The target is a UPF0033 domain-containing protein from Alphaproteobacteria.

Target sequence: MSADRNEHGKAEAVNEIDTRGMICPLPVLRARRALTALRPGNLLQVSCTDPAAASDFPAFCQTAGHILLESKQQDAGADWDWSHATELVFLIRRGELN

Starting minibinder sequence: PPHGLTEAQIALVLRTIEALGERSREAGNEEAAELVERLRRLFLEGRYEEAKETLREIREKVESEVAKDMVDLIYDRVAPHIAAMRAQ

Structure prediction before any mutation:
């Protein structure tokens, strides 16, 4: 790994926001704001625990013109135990703004 | 899509309207809270042109950026792509 750029290549390659613990519509609003600040083609990863996010993000991306590239569900893990929640992770490519 | 809102889009809109109303009441913004209740009714009745006008009024009365973002999210669903509305 070269030291000529930050060591957190994930932050440079994929922008991330953490919306775990938030309930609808906050995860989508946070994602909407983050995507507006990105350039078209940039990537945003969103972590959520609200089960509504599973339907909210496809609906949001479809209307806003973003591309939902990946949607996965995983256990939140033992190290995240505030509701024994399932974690939902979305990977979104920012589309053109209308 | 040739017409209408999907079930998921309707659910997102309704939850957003609820959140906007709650925030308006918590902020003591009685005028916005009344307008949001009207918005909810208009949306459920499918009266989207009146809902759009009500959304504009709400946006003028709310102060926080989060509340304005909620209004804009709802507006995108009720006044969106004219093609979807015209297909009806």
């Amino acid at each position: 790994m070269s030291a000529d750029r930050n060591e957190h290549g994930k932050a440079e390659a994929v922008n991330e926001i953490d919306t775990r613990g938030m309930i609808c519509p906050l995860p989508v609003l946070r994602a909407r704001r983050a995507l507006t600040a990105l350039r078209p083609g940039n990537l945003l990863q969103v972590s959520c625990t609200d089960p509504a996010a599973a339907s909210d993000f496809p609906a949001f991306c479809q209307t806003a013109g973003h591309i939902l590239l990946e949607s996965k569900q995983q256990d939140a893990g033992a190290d995240w135990d505030w509701s024994h929640a399932t974690e939902l992770v979305f990977l979104i490519r920012r589309g053109e703004l209308n | 899509p040739p017409h209408g809102l999907t079930e998921a889009q309707i659910a997102l809109v309704l939850r957003t309207i609820e959140a906007l109303g709650e925030r308006s009441r918590e902020a003591g913004n009685e005028e916005a809270a009344e307008l949001v209740e009207r918005l909810r009714r208009l949306f459920l009745e499918g009266r989207y042109e009146e809902a759009k006008e009500t959304l504009r009024e709400i946006r003028e009365k709310v102060e926080s950026e989060v509340a304005k973002d909620m209004v804009d999210l709802i507006y995108d669903r009720v006044a969106p792509h004219i093609a979807a509305m015209r297909a009806q």

Plausible as they may be, the structures and binding effects described here are all computed predictions, not measurements.

## Candidate 1: Thr16 and Met70

The binder's Thr16, in helix 1, rests on target Pro25, while its Met70, in helix 4, lies against target Pro25 and Leu29. What happens when p.Thr16Ala and p.Met70Arg are made together?

Prediction: The candidate ranks far worse than the starting design, which remains the parent sequence. No reliable bound arrangement emerges. A smaller side chain beside Pro25 and a charge against a nonpolar patch could each be responsible.

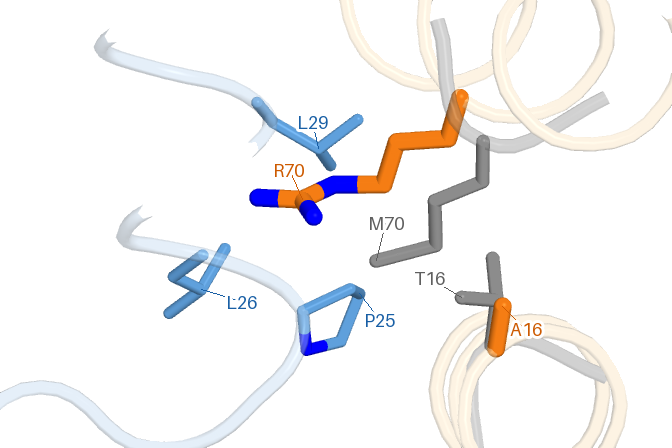
The substitutions p.Met70Arg and p.Thr16Ala are laid onto the parent's pose, with old side chains in gray, new ones in orange, and target Pro25, Leu26 and Leu29 in blue. Here and below, any dashes link polar atoms that lie close in one sampled model; the discussion ignores those that don't recur across predictions.

## Candidate 2: Asp76

Asp76, in binder helix 4, forms a salt bridge with target Arg32. How does a broad aromatic ring, introduced by p.Asp76Trp, compare?

Prediction: This is a much poorer predicted binder. The tryptophan lies against target Asn98 and the salt bridge is gone, which suggests that the new contact cannot replace the charge pairing.

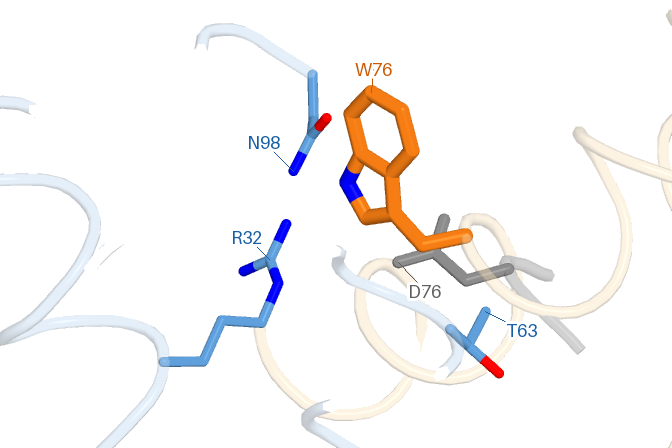
The substitution p.Asp76Trp is shown with target Arg32, Thr63 and Asn98.

## Candidate 3: Met70

The binder's Met70 spans target Pro25 and Leu29. What follows from p.Met70Ile, which keeps the position hydrophobic?

Prediction: The candidate comes out far behind. Ile70 touches Pro25 but no longer Leu29. Being shorter and branched near the backbone, isoleucine probably cannot follow this surface as methionine does.

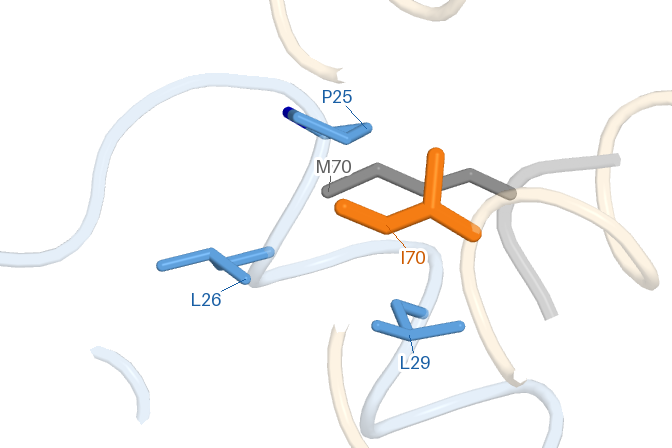
Target Pro25, Leu26 and Leu29 are drawn around p.Met70Ile.

## Candidate 4: Gln9

In binder helix 1, Gln9 sits against target Ala59 and hydrogen-bonds to target Thr63. Does it matter if p.Gln9Glu turns its amide into a carboxylate?

Prediction: The ranking is essentially unchanged, and the substitution is not carried forward. Glu9 keeps the same contacts, presumably because it has a similar reach and can still accept a hydrogen bond.

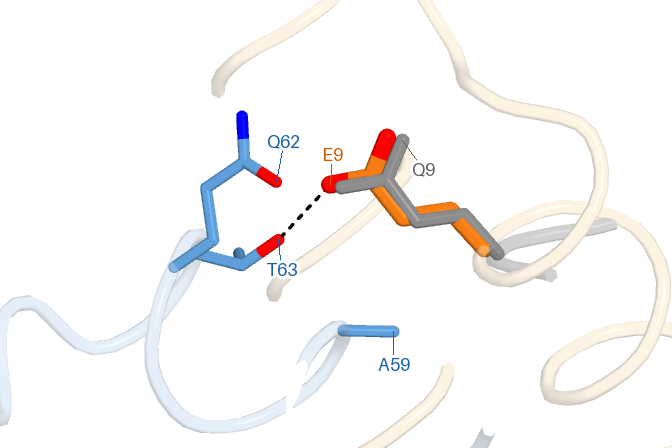
The substitution p.Gln9Glu appears with target Ala59, Gln62 and Thr63.

## Candidate 5: Met70

Leucine branches farther from the backbone than isoleucine does. How does p.Met70Leu fare where the binder's methionine meets target Pro25 and Leu29?

Prediction: It is strongly disfavored by the calculation. Leu70 still reaches Pro25 and Leu29, so the contacts alone do not explain the result. Methionine's flexible, unbranched chain may fit more snugly than either branched replacement.

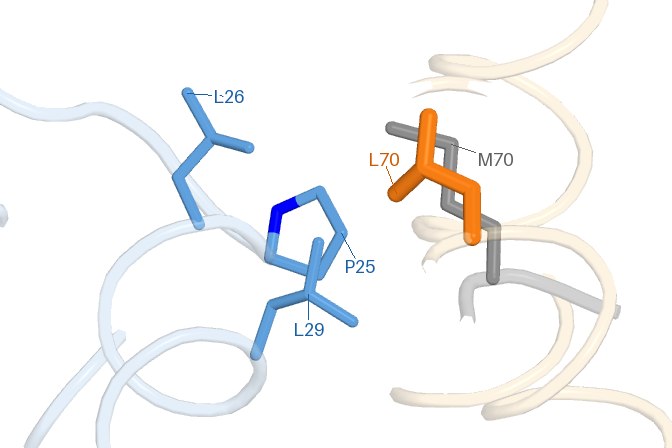
This view shows p.Met70Leu with target Pro25, Leu26 and Leu29.

## Candidate 6: Asp76

The binder's Asp76 pairs with target Arg32. What is the effect of p.Asp76Asn, which nearly preserves its shape while removing its charge?

Prediction: The substitution is predicted to weaken binding greatly. Asn76 only grazes target Arg32 and Thr63. Because size hardly changes, the negative charge is probably what matters here, in keeping with the tryptophan result.

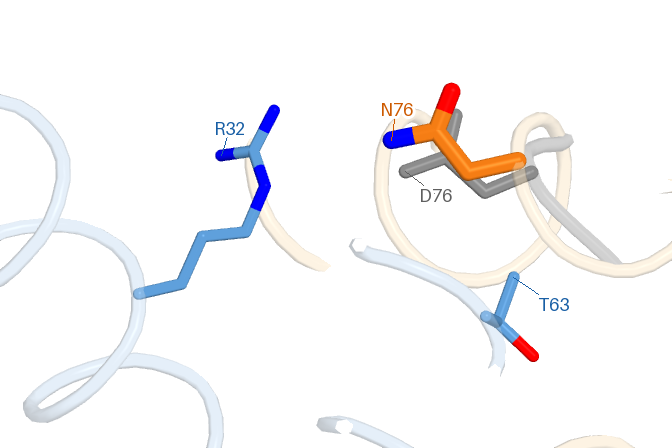
Target Arg32 and Thr63 accompany p.Asp76Asn.

## Candidate 7: Leu73 and Arg77

Along binder helix 4, Leu73 nestles against target Val28 and Leu29, and Arg77 lies across target Phe60 and Thr63. What do p.Leu73Gln and p.Arg77Lys do together?

Prediction: The pair ranks far worse, and the binder cannot be placed on the target with confidence. Glutamine brings a polar amide to a hydrophobic surface, and lysine lacks arginine's flat guanidinium group. Either could spoil the fit.

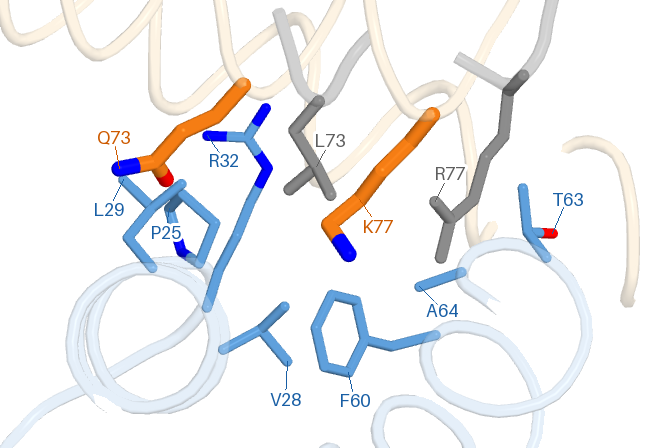
The substitutions p.Arg77Lys and p.Leu73Gln are superimposed on the parent's pose, with target Pro25, Val28, Leu29, Arg32, Phe60, Thr63 and Ala64.

## Candidate 8: Asp69

The binder's Asp69, in helix 4, touches target Leu29 and forms a salt bridge with target Arg33. With one neighbor nonpolar and the other charged, how does p.Asp69Leu turn out?

Prediction: It makes a much poorer predicted binder, with no dependable model of the complex. Leucine might suit Leu29, but it cannot pair with Arg33, and that is the likely cost.

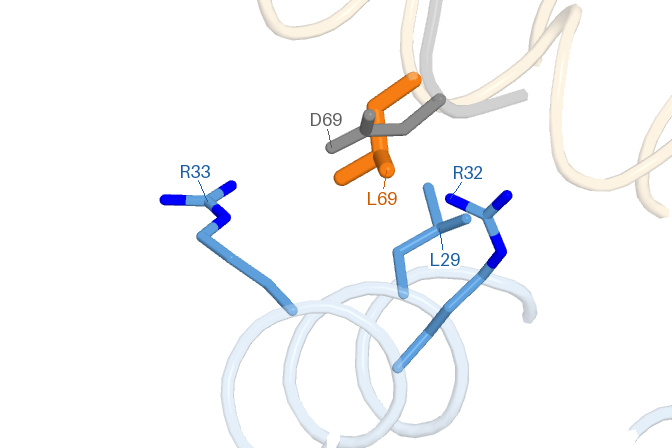
The substitution p.Asp69Leu is overlaid on the parent's pose beside target Leu29, Arg32 and Arg33.

## Candidate 9: Thr16 and Asp72

Binder Thr16 contacts target Pro25, while binder Asp72, in helix 4, only brushes target Arg32. Where does a candidate with p.Thr16Val and p.Asp72Gln land?

Prediction: It comes out far behind the parent sequence, and its placement is uncertain. Valine swaps a hydroxyl for a methyl group, and glutamine removes a negative charge near Arg32. Both may matter, but their effects cannot be separated.

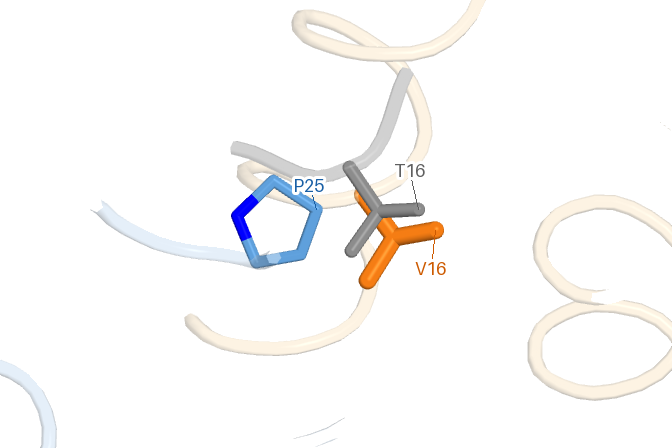
The substitution p.Thr16Val is shown with target Pro25.

## Candidate 10: Val66 and His81

In binder helix 4, Val66 makes glancing contact with target Leu26 and Leu29, and His81 has no lasting partner on the target. What comes of p.Val66Trp with p.His81Ser?

Prediction: The candidate ranks worse. Trp66 settles against target Leu26, Leu29 and Arg30, while Ser81 remains unengaged. The added contacts do not account for the decline, which could stem from either substitution.

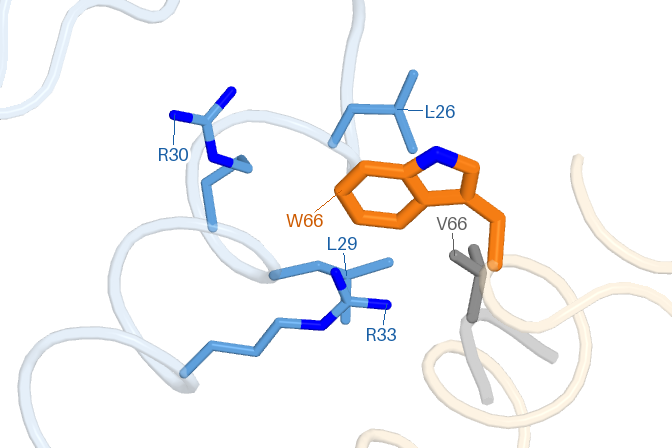
Target Leu26, Leu29, Arg30 and Arg33 are drawn with p.Val66Trp.

## Candidate 11: Gln9 and Thr16

The binder's Gln9 touches target Ala59 and hydrogen-bonds to target Thr63, and its Thr16 meets target Pro25. What if both become hydrophobic through p.Gln9Val and p.Thr16Phe?

Prediction: The combination is heavily disfavored by the calculation. Val9 touches Thr63 without a hydrogen bond, and Phe16 spreads over target Cys24, Pro25, Val28 and Leu29. Binder Leu12 picks up Ala59, but binder Leu73 loses Val28. The ring may crowd Leu73 aside, although the change at position 9 could also contribute.

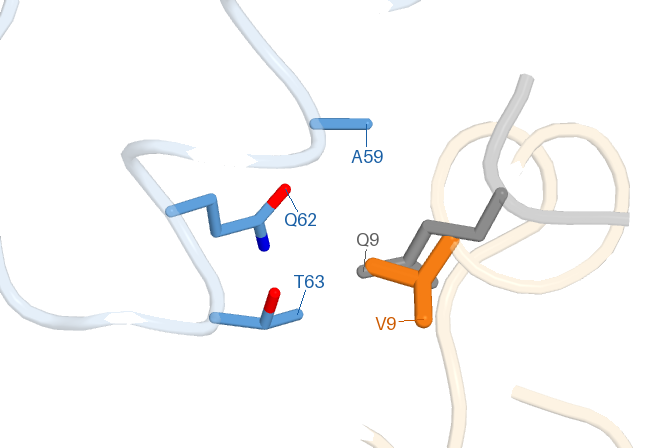
The substitution p.Gln9Val appears beside target Ala59, Gln62 and Thr63.

## Candidate 12: Arg38 and Ser64

Neither Arg38, in binder helix 2, nor Ser64, in a binder loop, stays in contact with the target. What is the effect of p.Arg38Lys with p.Ser64Ala?

Prediction: This is a better predicted binder, and it becomes the parent sequence with both substitutions. Neither new residue engages the target, so contacts offer no explanation. An effect on the binder's own fold is possible, but neither substitution can be credited alone.

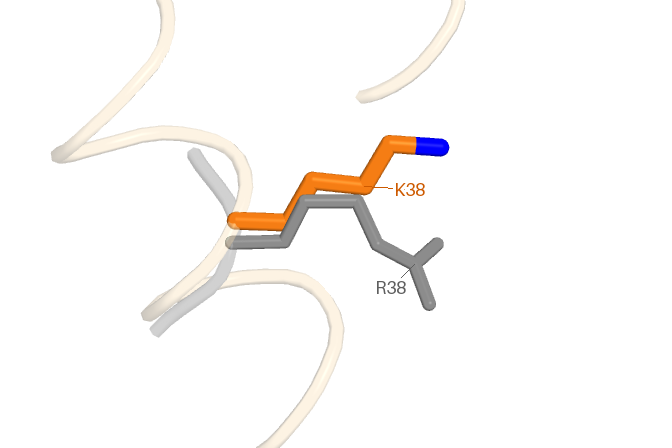
The substitution p.Arg38Lys is shown with no target residue near enough to draw.

## Candidate 13: Asp76

In the new parent sequence, Asp76 still forms its salt bridge with target Arg32. How does the flexible, nonpolar side chain of p.Asp76Met perform?

Prediction: It ranks far worse. Met76 lies against the target's Thr63 and Ala64 instead of pairing with Arg32. As with tryptophan and asparagine, the missing charge is the probable cause.

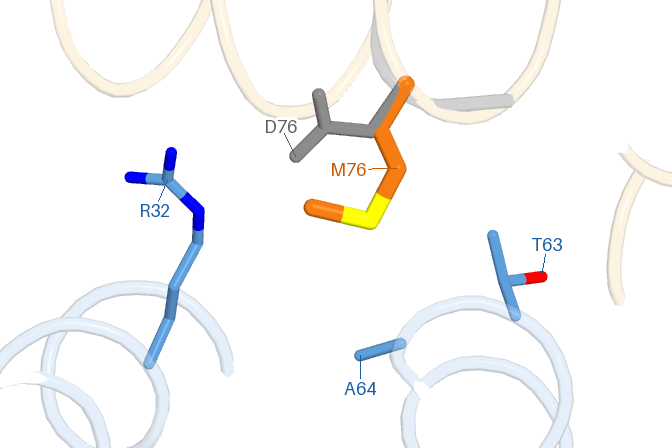
This view shows p.Asp76Met with target Arg32, Thr63 and Ala64.

## Candidate 14: Asp76

The substitution p.Asp76Trp again replaces the binder's partner for target Arg32. How does it fare now that the binder carries Lys38 and Ala64?

Prediction: Once more it is predicted to weaken binding sharply, this time without a trustworthy bound structure. The preference for a negative charge here appears to hold in both backgrounds.

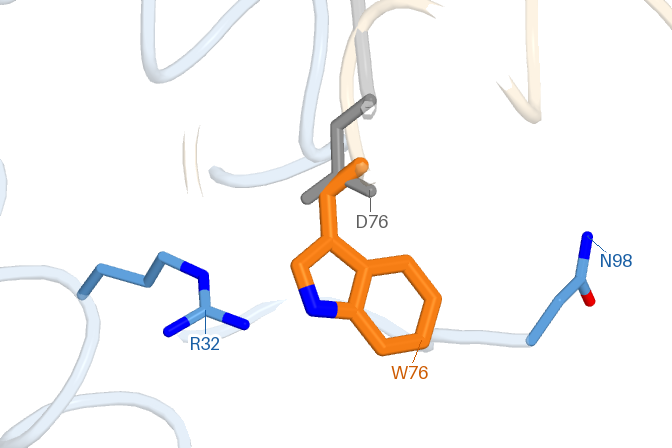
Target Arg32 and Asn98 are drawn with p.Asp76Trp.

## Candidate 15: Glu65 and Asp72

In binder helix 4, Glu65 only skims target Arg33, as Asp72 does target Arg32. What happens with p.Glu65Trp and p.Asp72Val?

Prediction: The candidate comes out far behind, and no convincing complex is found. Charges attract at a distance, so even loosely placed acids may complement these arginines. Tryptophan's bulk or valine's modest helix propensity could also play a part.

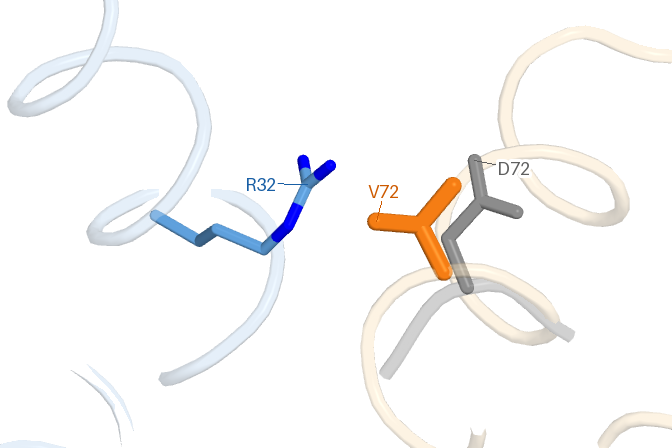
The substitution p.Asp72Val is shown with target Arg32.

## Candidate 16: Gln9 and Ala19

In binder helix 1, Gln9 contacts target Ala59 and hydrogen-bonds to target Thr63, while Ala19 sits on target Pro25. How do p.Gln9Met and p.Ala19Thr affect the ranking?

Prediction: The result is a poorer predicted binder. Met9 touches Ala59 and Thr63 without the hydrogen bond, and Thr19 stays on Pro25. Binder Leu5 gains target Pro58 and Gln62, but binder Arg15 loses its salt bridge to target Asp56, and binder Arg77 leaves target Phe60 and Thr63. This suggests an unhelpful shift of the interface, which either substitution might cause.

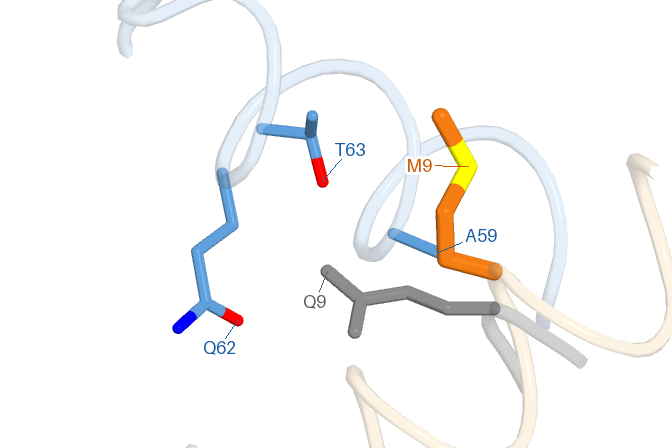
Target Ala59, Gln62 and Thr63 accompany p.Gln9Met.

## Candidate 17: Gln9

What does p.Gln9Trp do on its own, placing an indole where the binder's glutamine meets target Ala59 and hydrogen-bonds to target Thr63?

Prediction: It is disfavored by the calculation. Trp9 scarcely reaches either residue, although binder Leu5 again gains target Pro58 and Gln62. A slender polar side chain, such as glutamine or glutamate, seems to suit this spot better.

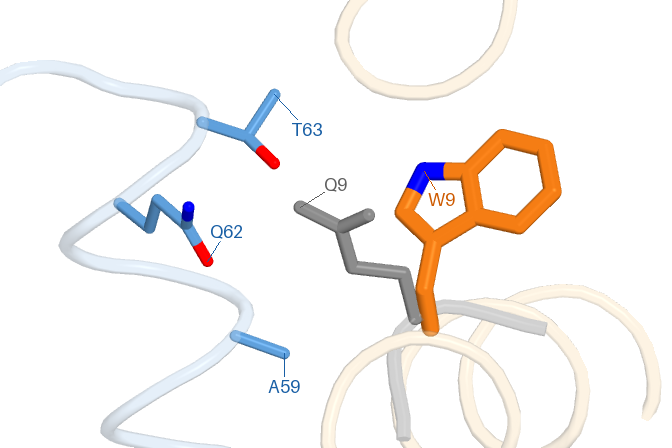
The substitution p.Gln9Trp appears with target Ala59, Gln62 and Thr63.

## Candidate 18: Thr16

The binder's Thr16 leans on the ring of target Pro25. What follows when p.Thr16Asp puts an acid of similar size there?

Prediction: The candidate ranks far worse. Asp16 still touches Pro25, and binder Arg77 gains a salt bridge to target Asp56. However, binder Ala19 loses Pro25, and binder Gln9 loses target Ala59 and its hydrogen bond to target Thr63. A carboxylate is costly to bury against proline and may push helix 1 out of position.

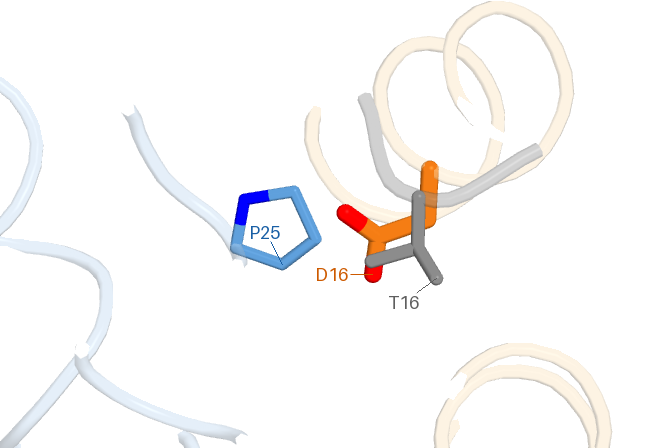
This view shows p.Thr16Asp with target Pro25.

## Candidate 19: Pro80

Pro80 lies in binder helix 4 and makes no persistent contact with the target. What does p.Pro80Lys bring?

Prediction: It is predicted to strengthen binding and is carried forward. Lys80 rests against target Thr63 and hydrogen-bonds to its backbone. Binder Arg77 gains a hydrogen bond to Thr63 while leaving target Phe60, and binder Gln9 gives up its hydrogen bond to Thr63. The gain may reflect lysine's reach, a more regular helix without proline, or both.

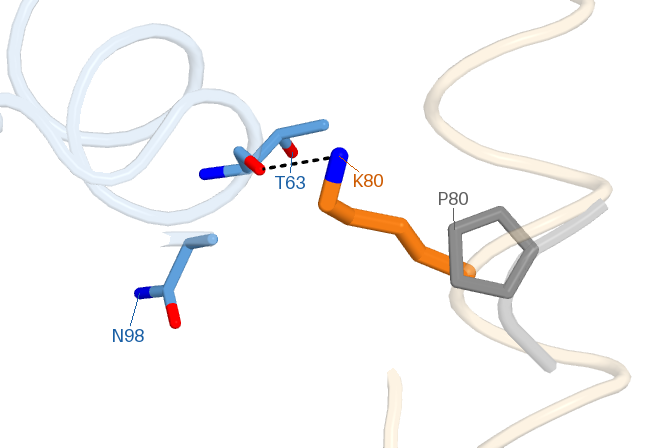
The substitution p.Pro80Lys is shown with target Thr63 and Asn98.

## The resulting design

Candidate 19 is the best overall. It carries p.Arg38Lys, p.Ser64Ala and p.Pro80Lys, ranks far better than the starting design, and has a confidently predicted interface.

Final sequence: PPHGLTEAQIALVLRTIEALGERSREAGNEEAAELVEKLRRLFLEGRYEEAKETLREIREKVEAEVAKDMVDLIYDRVAKHIAAMRAQ

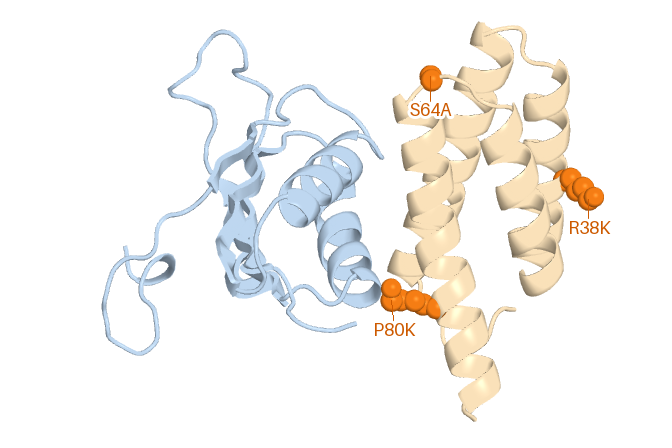
The whole final complex is shown with the target in pale blue, the binder in pale orange, and side chains that differ from the start as orange spheres.

## What does this target want from a binder?

The predictions favor a close fit over the nonpolar patch formed by target Pro25, Val28, Leu29 and Phe60. Binder helix 1 covers it with Leu12, Thr16 and Ala19, with Arg15 alongside on target Cys24, and helix 4 adds Met70 and Leu73. Position 70 prefers flexible methionine even to leucine or isoleucine. At position 16, every candidate that replaces threonine ranks far worse, though only aspartate is tested alone.

Beside that patch, the predictions favor acids facing the target's arginines: binder Asp76 pairs with Arg32, and binder Asp69 pairs with Arg33, joined in the final model by Glu65. Around target Thr63, they favor long side chains that can hydrogen-bond, here binder Arg77 and Lys80. Binder position 9 accepts glutamine or glutamate, although its own hydrogen bond is absent from the final model.

The changes to avoid, on these predictions, are neutralizing the acids, placing charge against Pro25, and adding large aromatic residues at the interface positions tried, even where they make more contact with the target.